Interviewer: The target is 3-dehydroquinate dehydratase from a Candidatus Diapherotrites archaeon: MIAVPITAESITGALEQIQEANKVADVIELRLDYLEKINESIMQELMQKAEKPVIVTFRKLNHGALIKDSERLSLLKKAIKSKAQMVDFEVETSQEIIQEAILSKQASQQIILSFHDFEKTPPLEELAKIVERMKLLNADVFKIVTFAANNEDSERVLSLIPRINAIHKKAIAFCMGEKGMQSRVECMKKGAFLTFASLKKGKESAPGQLTIKQVRDFLSDKNGKF

The starting nanobody, numbered sequentially along its chain, is: EVQLVESGGGQVETGGSLRLSCQASGSTSSVYMMAWFRQRPGKEREFVATIYKRDGFSTYGSSVKGRFTISRDNAKSTVYLQMNSLKPEDTAVYYCYARSRHSDSWGQGTQVTVSS

Folding the sequences together gives this model.
């Protein structure tokens, strides 16, 4: 499945991007952190516009509205109550909040725990500790995204996918940056649950993100190269 | 802890240009992203631009895309905002922002005034 992040700053812009994403995406990620104004009513309106499964994400890094962390986390909890198919919590979020989310969700909903390293790819031992933390917190989906300096970094992150699948959890794992671009496609061949692609050029939410057209083209081409 | 000092603000005519600087000091090795935000008169603080340390990946707010350019000099721990084709609606206090794995930091802000 390919998820498209919605990165608009206005409600009108977000509704337009969702309408475009409905045509091409398998999953729609609502990046609430891009919106200049956000509350429960706005979030529900955006969710209702989506015709595909929704990930609600509210990164602590605020690209749009400046909001207290307690209010940000409150909206993520309300996304669970509003029956979002998936809700993303950063793995650095307090254990109490993550455990509350896991206990309060319906069985059909999935809690993603996400880890990002925007600078490097940790050694496999450190990545394994992150996976173990996500396991202990009982996440449904383990998302691990790091910055690749070389192909070995990407291979190390991709090696997590079969390990996560072996414990009956869903994996999202790939690398950012130029050396990570292939891993955004290769992760799917390794059994990842999702990869992320921008709706179009200029709507990227992370370094090295490909467009959804590019990702689909590369998945259909056994000899595809960047 | 990271300290941020902005400079380069001032008054300029419509259509003019300014270059803002933000120098980071202190525990800067863990900073992976820097950004500019602004607060226009009577408005909430809003996003302007980001730049990632590792590869220079940058994003822009829709109101400034194509007119503003964020850049970084890693050797000087400094981030720049080149502002071209300035409009009266760009009048604001501009804030530097830095993000590390464990914390974030804000600068004191610098005033930009664009006159007709």
């Amino acid at each position: 499945m390919i998820a498209v992040p919605i990165t608009a700053e206005s409600i009108t812009g977000a509704l337009e991007q969702i309408q475009e994403a409905n045509k091409v995406a398998d999953v729609i990620e609502l990046r609430l952190d891009y919106l200049e104004k956000i509350n429960e009513s706005i979030m529900q309106e955006l969710m209702q516009k989506a015709e595909k499964p929704v990930i609600v994400t509210f990164r602590k890094l605020n690209h749009g509205a400046l909001i207290k962390d307690s209010e940000r986390l409150s909206l993520l909890k309300k996304a669970i109550k509003s029956k979002a198919q998936m809700v993303d919590f950063e793995v650095e979020t307090s254990q109490e909040i993550i455990q509350e989310a896991i206990l309060s969700k319906q069985a059909s909903q999935q809690i993603i725990l996400s880890f990002h390293d925007f600078e490097k790819t940790p050694p496999l031992e450190e990545l394994a500790k992150i996976v173990e933390r996500m396991k202990l917190l009982n996440a449904d989906v383990f998302k691990i995204v790091t910055f690749a300096a070389n192909n070995e970094d990407s291979e190390r992150v991709l090696s997590l996918i079969p390990r996560i699948n072996a414990i009956h959890k869903k994996a999202i794992a790939f690398c950012m940056g130029e050396k990570g671009m292939q891993s955004r496609v290769e992760c799917m061949k390794k059994g990842a649950f999702l990869t992320f692609a921008s709706l179009k050029k200029g709507k990227e939410s992370a370094p090295g993100q490909l467009t959804i057209k590019q990702v689909r083209d590369f998945l259909s081409d056994k000899n595809g190269k960047f | 802890e990271v300290q941020l000092v902005e400079s380069g603000g001032g008054q300029v005519e419509t259509g003019g240009s300014l270059r803002l600087s933000c120098q980071a000091s202190g525990s800067t090795s863990s900073v992976y992203m820097m950004a500019w935000f602004r607060q226009r008169p009577g408005k909430e603080r809003e996003f302007v631009a980001t730049i990632y340390k590792r590869d220079g990946f940058s994003t822009y707010g829709s109101s400034v895309k194509g007119r503003f350019t964020i850049s970084r000099d890693n050797a000087k721990s400094t981030v720049y905002l080149q502002m071209n084709s300035l409009k009266p609606e760009d009048t604001a206090v501009y804030y530097c922002y830095a993000r590390s794995r464990h914390s974030d930091s804000w600068g004191q802000g610098t005033q930009v005034t664009v006159s007709s």

Designer: All structures and binding outcomes here are computational estimates, not measurements.

Interviewer: What does S103E, in the nanobody's CDR3, do?

Designer: It is predicted to boost binding greatly, and this variant becomes the current lead. Neither serine nor glutamate steadily touches the target, so the effect may be indirect. Elsewhere, the binder's F47, D55 and Y97 gain packing against target N62, P207 and A65, respectively.

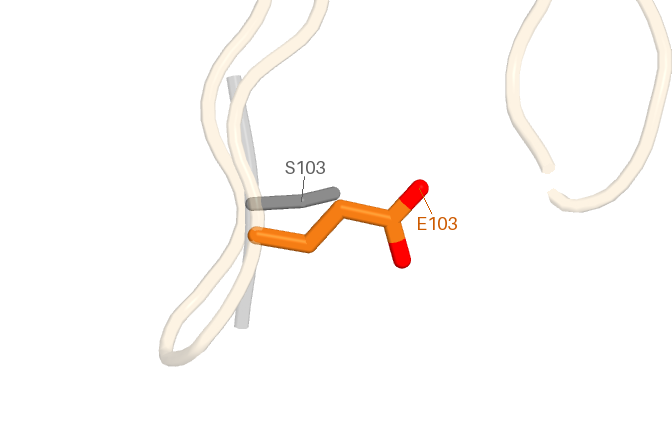
S103E, with the old side chain gray and the new one orange; target residues, otherwise blue, are too distant to appear. In every panel, a dashed line is a polar contact in that particular model; a bond that most other predictions lack is treated as absent in the text.

Interviewer: With E103 in place, what about Y52F in CDR2 and Y97H in CDR3?

Designer: Computed binding goes down sharply. In the lead, these tyrosines rest against target F118 and A65, respectively. The variant cannot be placed reliably on the target, and the two substitutions' effects cannot be separated.

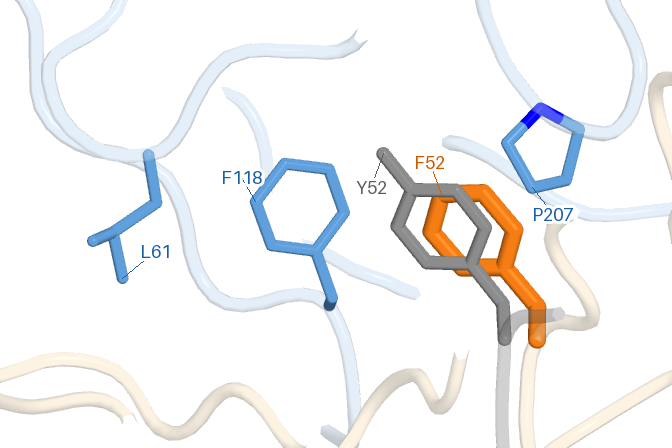
Y52F beside target L61, F118 and P207.

Interviewer: And T50L with R54Y, both in CDR2?

Designer: They are predicted to diminish binding severely, leaving no dependable pose. The binder's T50 only grazes target N62, but its R54 packs against target E119 and F147 and hydrogen-bonds to the E119 backbone. Tyrosine may be unable to reproduce that arrangement, though the leucine could also contribute.

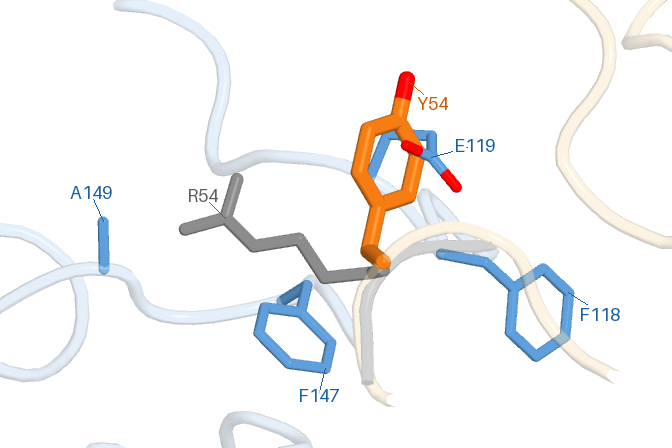
R54Y overlaid on the earlier pose, with target F118, E119, F147 and A149.

Interviewer: How does H102Y in CDR3 fare?

Designer: Computed binding is essentially unchanged, so the lead keeps histidine. Tyrosine lies against target E92, which histidine merely brushes, but the closer contact brings no evident benefit.

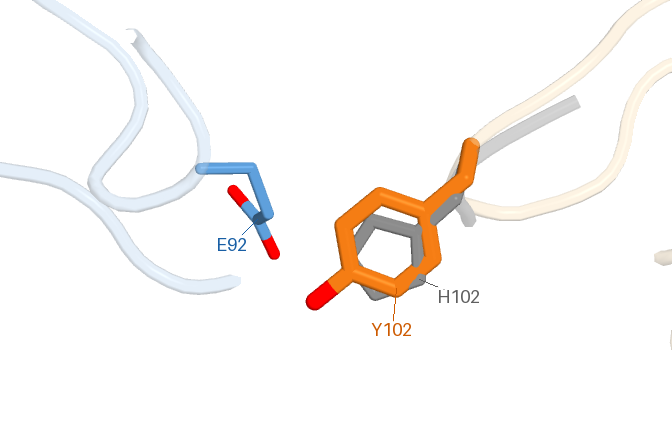
H102Y beside target E92.

Interviewer: Suppose Y52F is paired with T59R, also in CDR2?

Designer: Computed binding drops steeply. Phenylalanine retains the contact with target F118, and arginine packs against target Y34, which threonine hardly reaches. However, the binder's F37, F47 and F57 lose their respective contacts with target L66, N62 and S205. The longer arginine might shift the nanobody, but its effect is not isolated.

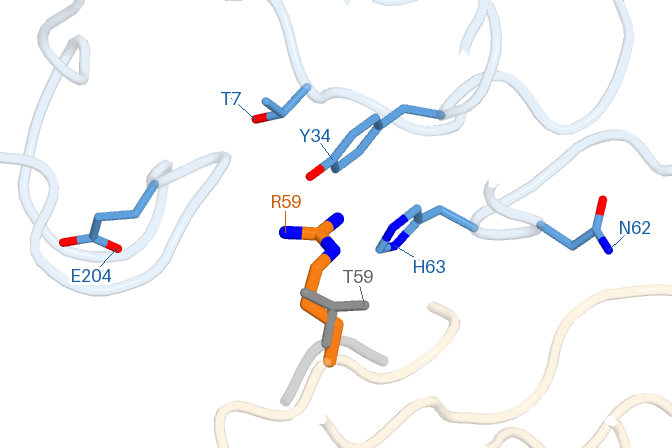
T59R among target T7, Y34, N62, H63 and E204.

Interviewer: What happens with D55G in CDR2 and R99E in CDR3?

Designer: The pair is predicted to diminish binding greatly. In the lead, D55 lies against target F147 and P207, while R99 sits against the similarly positive target K60. Reversing that charge sounds attractive, but the variant has no reliable pose to show a salt bridge or explain the loss.

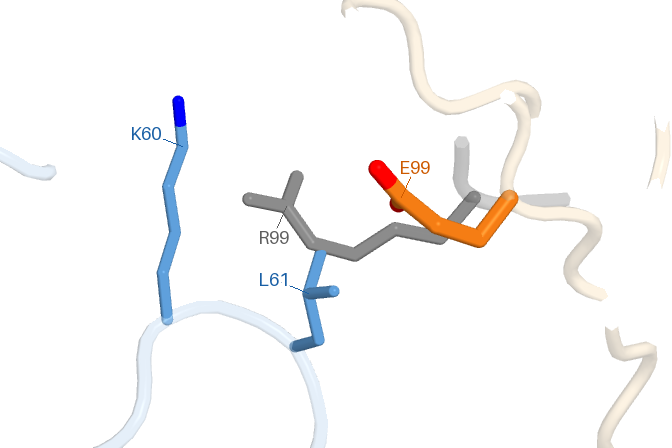
R99E beside target K60 and L61.

Interviewer: What about R54K and F57Y in CDR2?

Designer: Computed binding goes far down, and the docking becomes uncertain. Lysine lacks the broad guanidinium group of the arginine lying by target E119 and F147. Tyrosine adds a hydroxyl where the binder's F57 fits against the target loop from E204 to P207. Either could disturb a close fit.

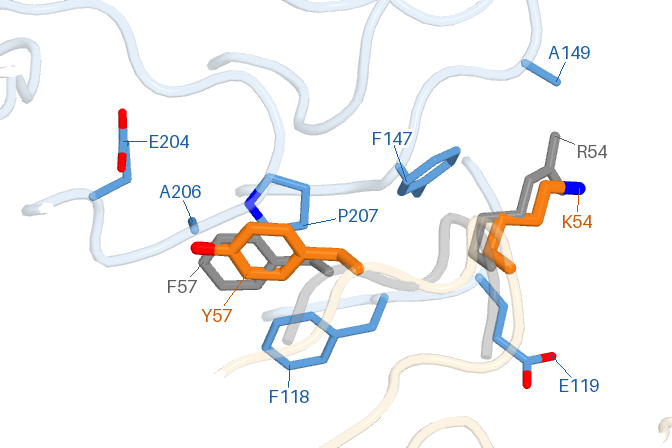
F57Y and R54K with target F118, E119, F147, E204, A206 and P207.

Interviewer: What does V31H do in CDR1?

Designer: It is predicted to diminish binding sharply. Both side chains only skim target E119, so local contacts don't explain it. Farther away, contacts rearrange: the binder's F37 and F47 stop packing against target N62, while its Y52 gains a hydrogen bond there.

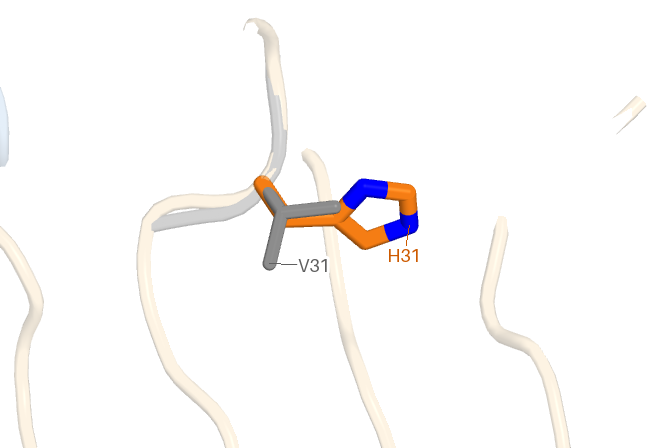
V31H, with no target residue near enough to draw.

Interviewer: And Y52G alone?

Designer: Computed binding falls heavily, with no trustworthy pose. Glycine removes the ring that meets target F118 and makes the backbone more flexible, both plausible costs.

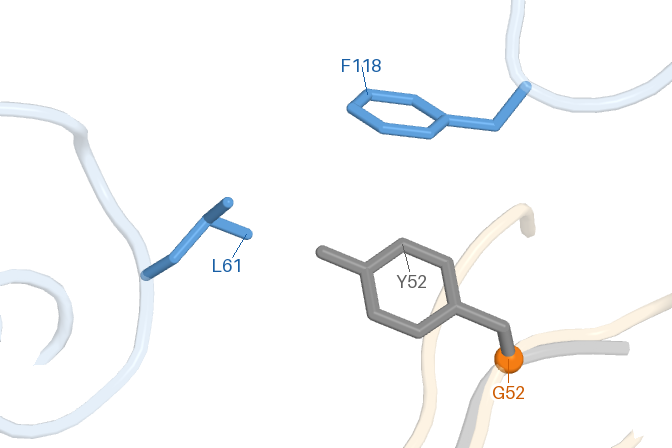
Y52G overlaid on the earlier pose, with target L61 and F118.

Interviewer: How about S58T in CDR2 together with R99K?

Designer: This variant is predicted to diminish binding greatly, and its placement is unresolved. The binder's S58 has no lasting target contact, and lysine preserves arginine's positive charge at the position beside target K60. The contacts offer no clear explanation.

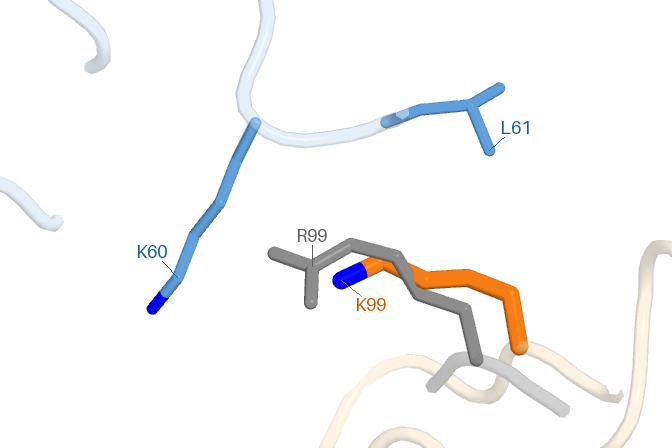
R99K beside target K60 and L61.

Interviewer: What does Y52V give?

Designer: Computed binding goes down a long way, again without a credible pose. Valine is hydrophobic but short and branched. Together with the glycine result, this suggests that target F118 favors the reach and flat face of a ring.

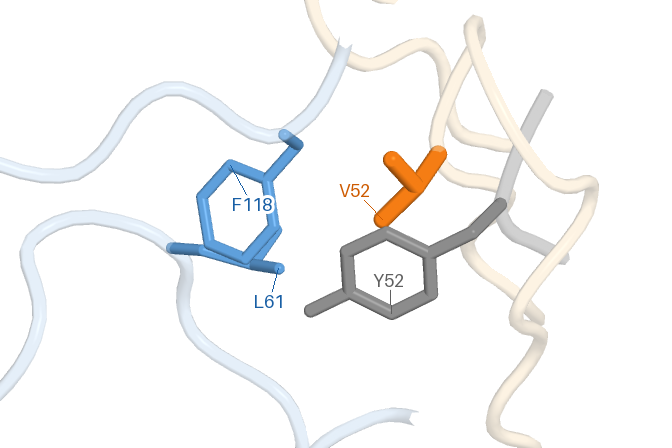
Y52V beside target L61 and F118.

Interviewer: And V31A combined with R99L?

Designer: Together they are predicted to diminish binding severely. Alanine, like valine, scarcely meets target E119. Leucine removes the like-charge pairing with target K60 but finds no steady contact of its own. The binder's K53, D55 and F57 also lose packing against target E119, P207 and S205, respectively.

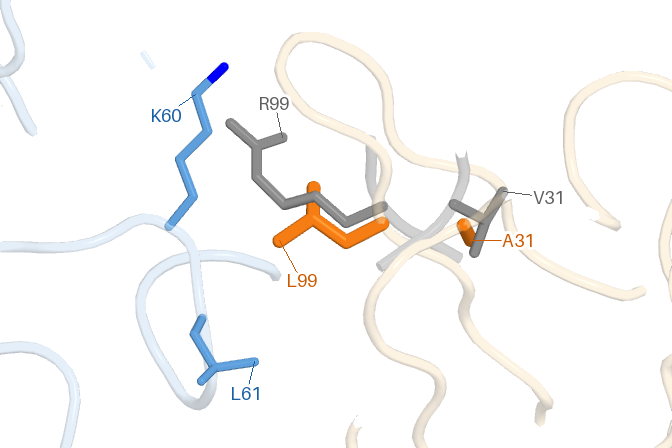
R99L and V31A with target K60 and L61.

Interviewer: What if D55G is combined with H102Y?

Designer: Computed binding goes up, and both join E103 in the current lead. Glycine only brushes target F147 and P207, where aspartate packs, and Y102 has no steady contact here. Meanwhile, the binder's K53 gains a salt bridge to target E119. Since H102Y alone is neutral, D55G seems to make the difference, at least alongside it. Removing a nearby negative charge may free that lysine to pair with the target.

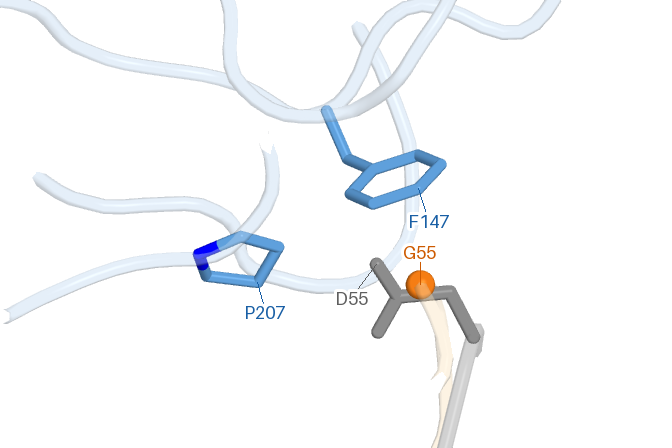
D55G beside target F147 and P207.

Interviewer: On that lead, what do K53N and Y97F do?

Designer: They send computed binding sharply down. Asparagine hydrogen-bonds to target E119 but cannot keep the salt bridge. Phenylalanine, lacking tyrosine's hydroxyl, rests against target L61 instead of A65, and the binder's R101 loses its packing with target E92. The lost charge pair is a plausible cause, though either substitution could matter.

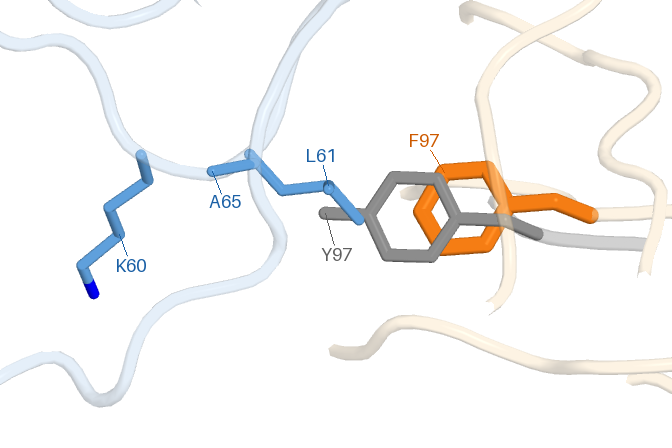
Y97F with target K60, L61 and A65.

Interviewer: And Y97N by itself?

Designer: It is predicted to diminish binding greatly. The small, polar asparagine gives up tyrosine's packing against target A65 without replacing it, and the binder's F47 trades target N62 for G64. The large ring probably helps seat this face of the nanobody.

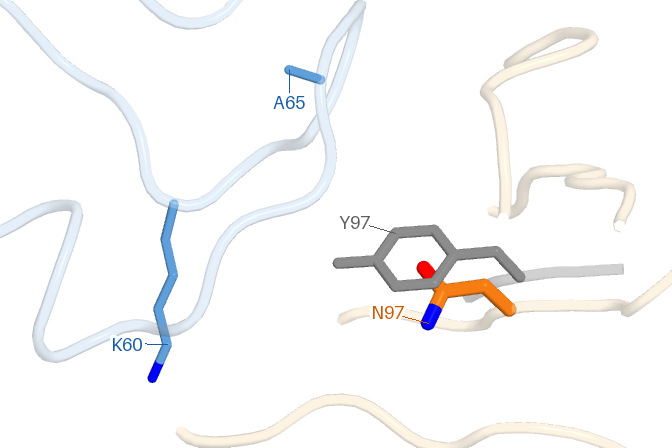
Y97N beside target K60 and A65.

Interviewer: What comes of Y32F in CDR1?

Designer: Computed binding holds about level, and the lead stays as it is. Phenylalanine keeps tyrosine's contacts with target F118 and E119 and adds L61, so the hydroxyl appears dispensable.

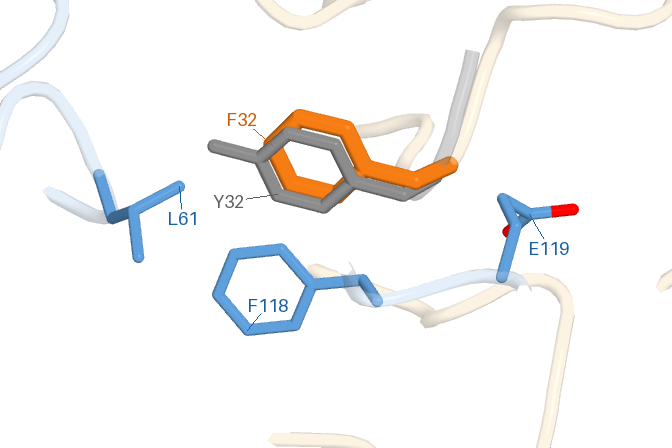
Y32F with target L61, F118 and E119.

Interviewer: How does Y32W fare with R99A?

Designer: The pair is predicted to boost binding and becomes the current lead. Tryptophan retains target F118 and E119 while reaching L61. Alanine also meets target L61 and removes the positive charge beside target K60. The binder's Y97 gains a hydrogen bond to the target's N62 backbone, although its R101 loses a salt bridge to target E92. A larger ring and a smaller side chain may fit well together here, but neither can be credited alone.

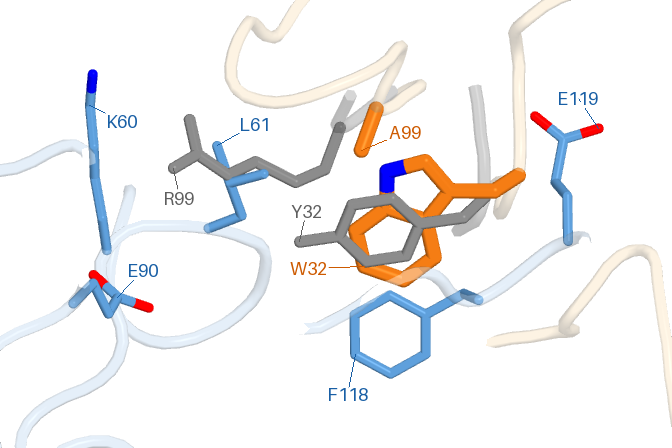
Y32W and R99A with target K60, L61, E90, F118 and E119.

Interviewer: Which design is best overall?

Designer: That variant, carrying Y32W, D55G, R99A, H102Y and S103E. Its computed binding is far above the starting design's, and its interface is confidently predicted. Its sequence is: EVQLVESGGGQVETGGSLRLSCQASGSTSSVWMMAWFRQRPGKEREFVATIYKRGGFSTYGSSVKGRFTISRDNAKSTVYLQMNSLKPEDTAVYYCYAASRYEDSWGQGTQVTVSS

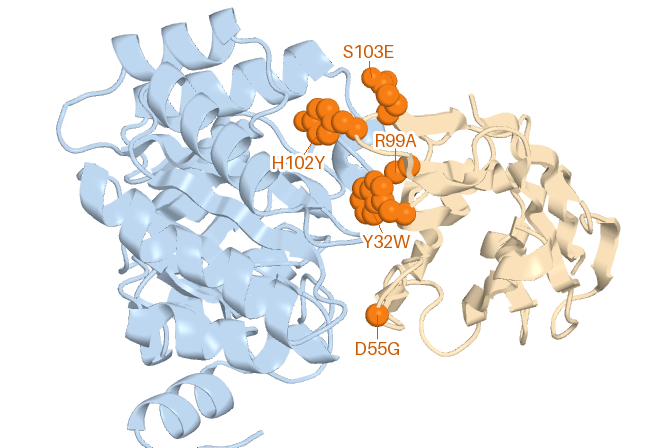
The final complex, with the target pale blue, the binder pale orange and the substituted side chains as orange spheres.

Interviewer: What does this target want from a binder?

Designer: The predictions favor aromatic side chains against its loops. The binder's W32 covers target L61, F118 and E119, its Y52 meets target F118 and P207, and its F57 lies along target E204 to P207. Binder Y97 and the framework's F37 and F47 engage the target stretch from N62 to L66. In this design, binder Y102 also hydrogen-bonds to target E90.

Around target E119, the models favor the binder's positive K53 and R54, with glycine at 55. They also favor alanine at binder position 99 alongside W32, and glutamate at 103 despite its lack of steady contact.

The clearest things to avoid in the binder are small replacements for Y52 or Y97, and histidine at 31, each of which lowers computed binding alone. Even conservative changes at 53, 54 and 57 deserve caution, though that evidence comes only from paired substitutions.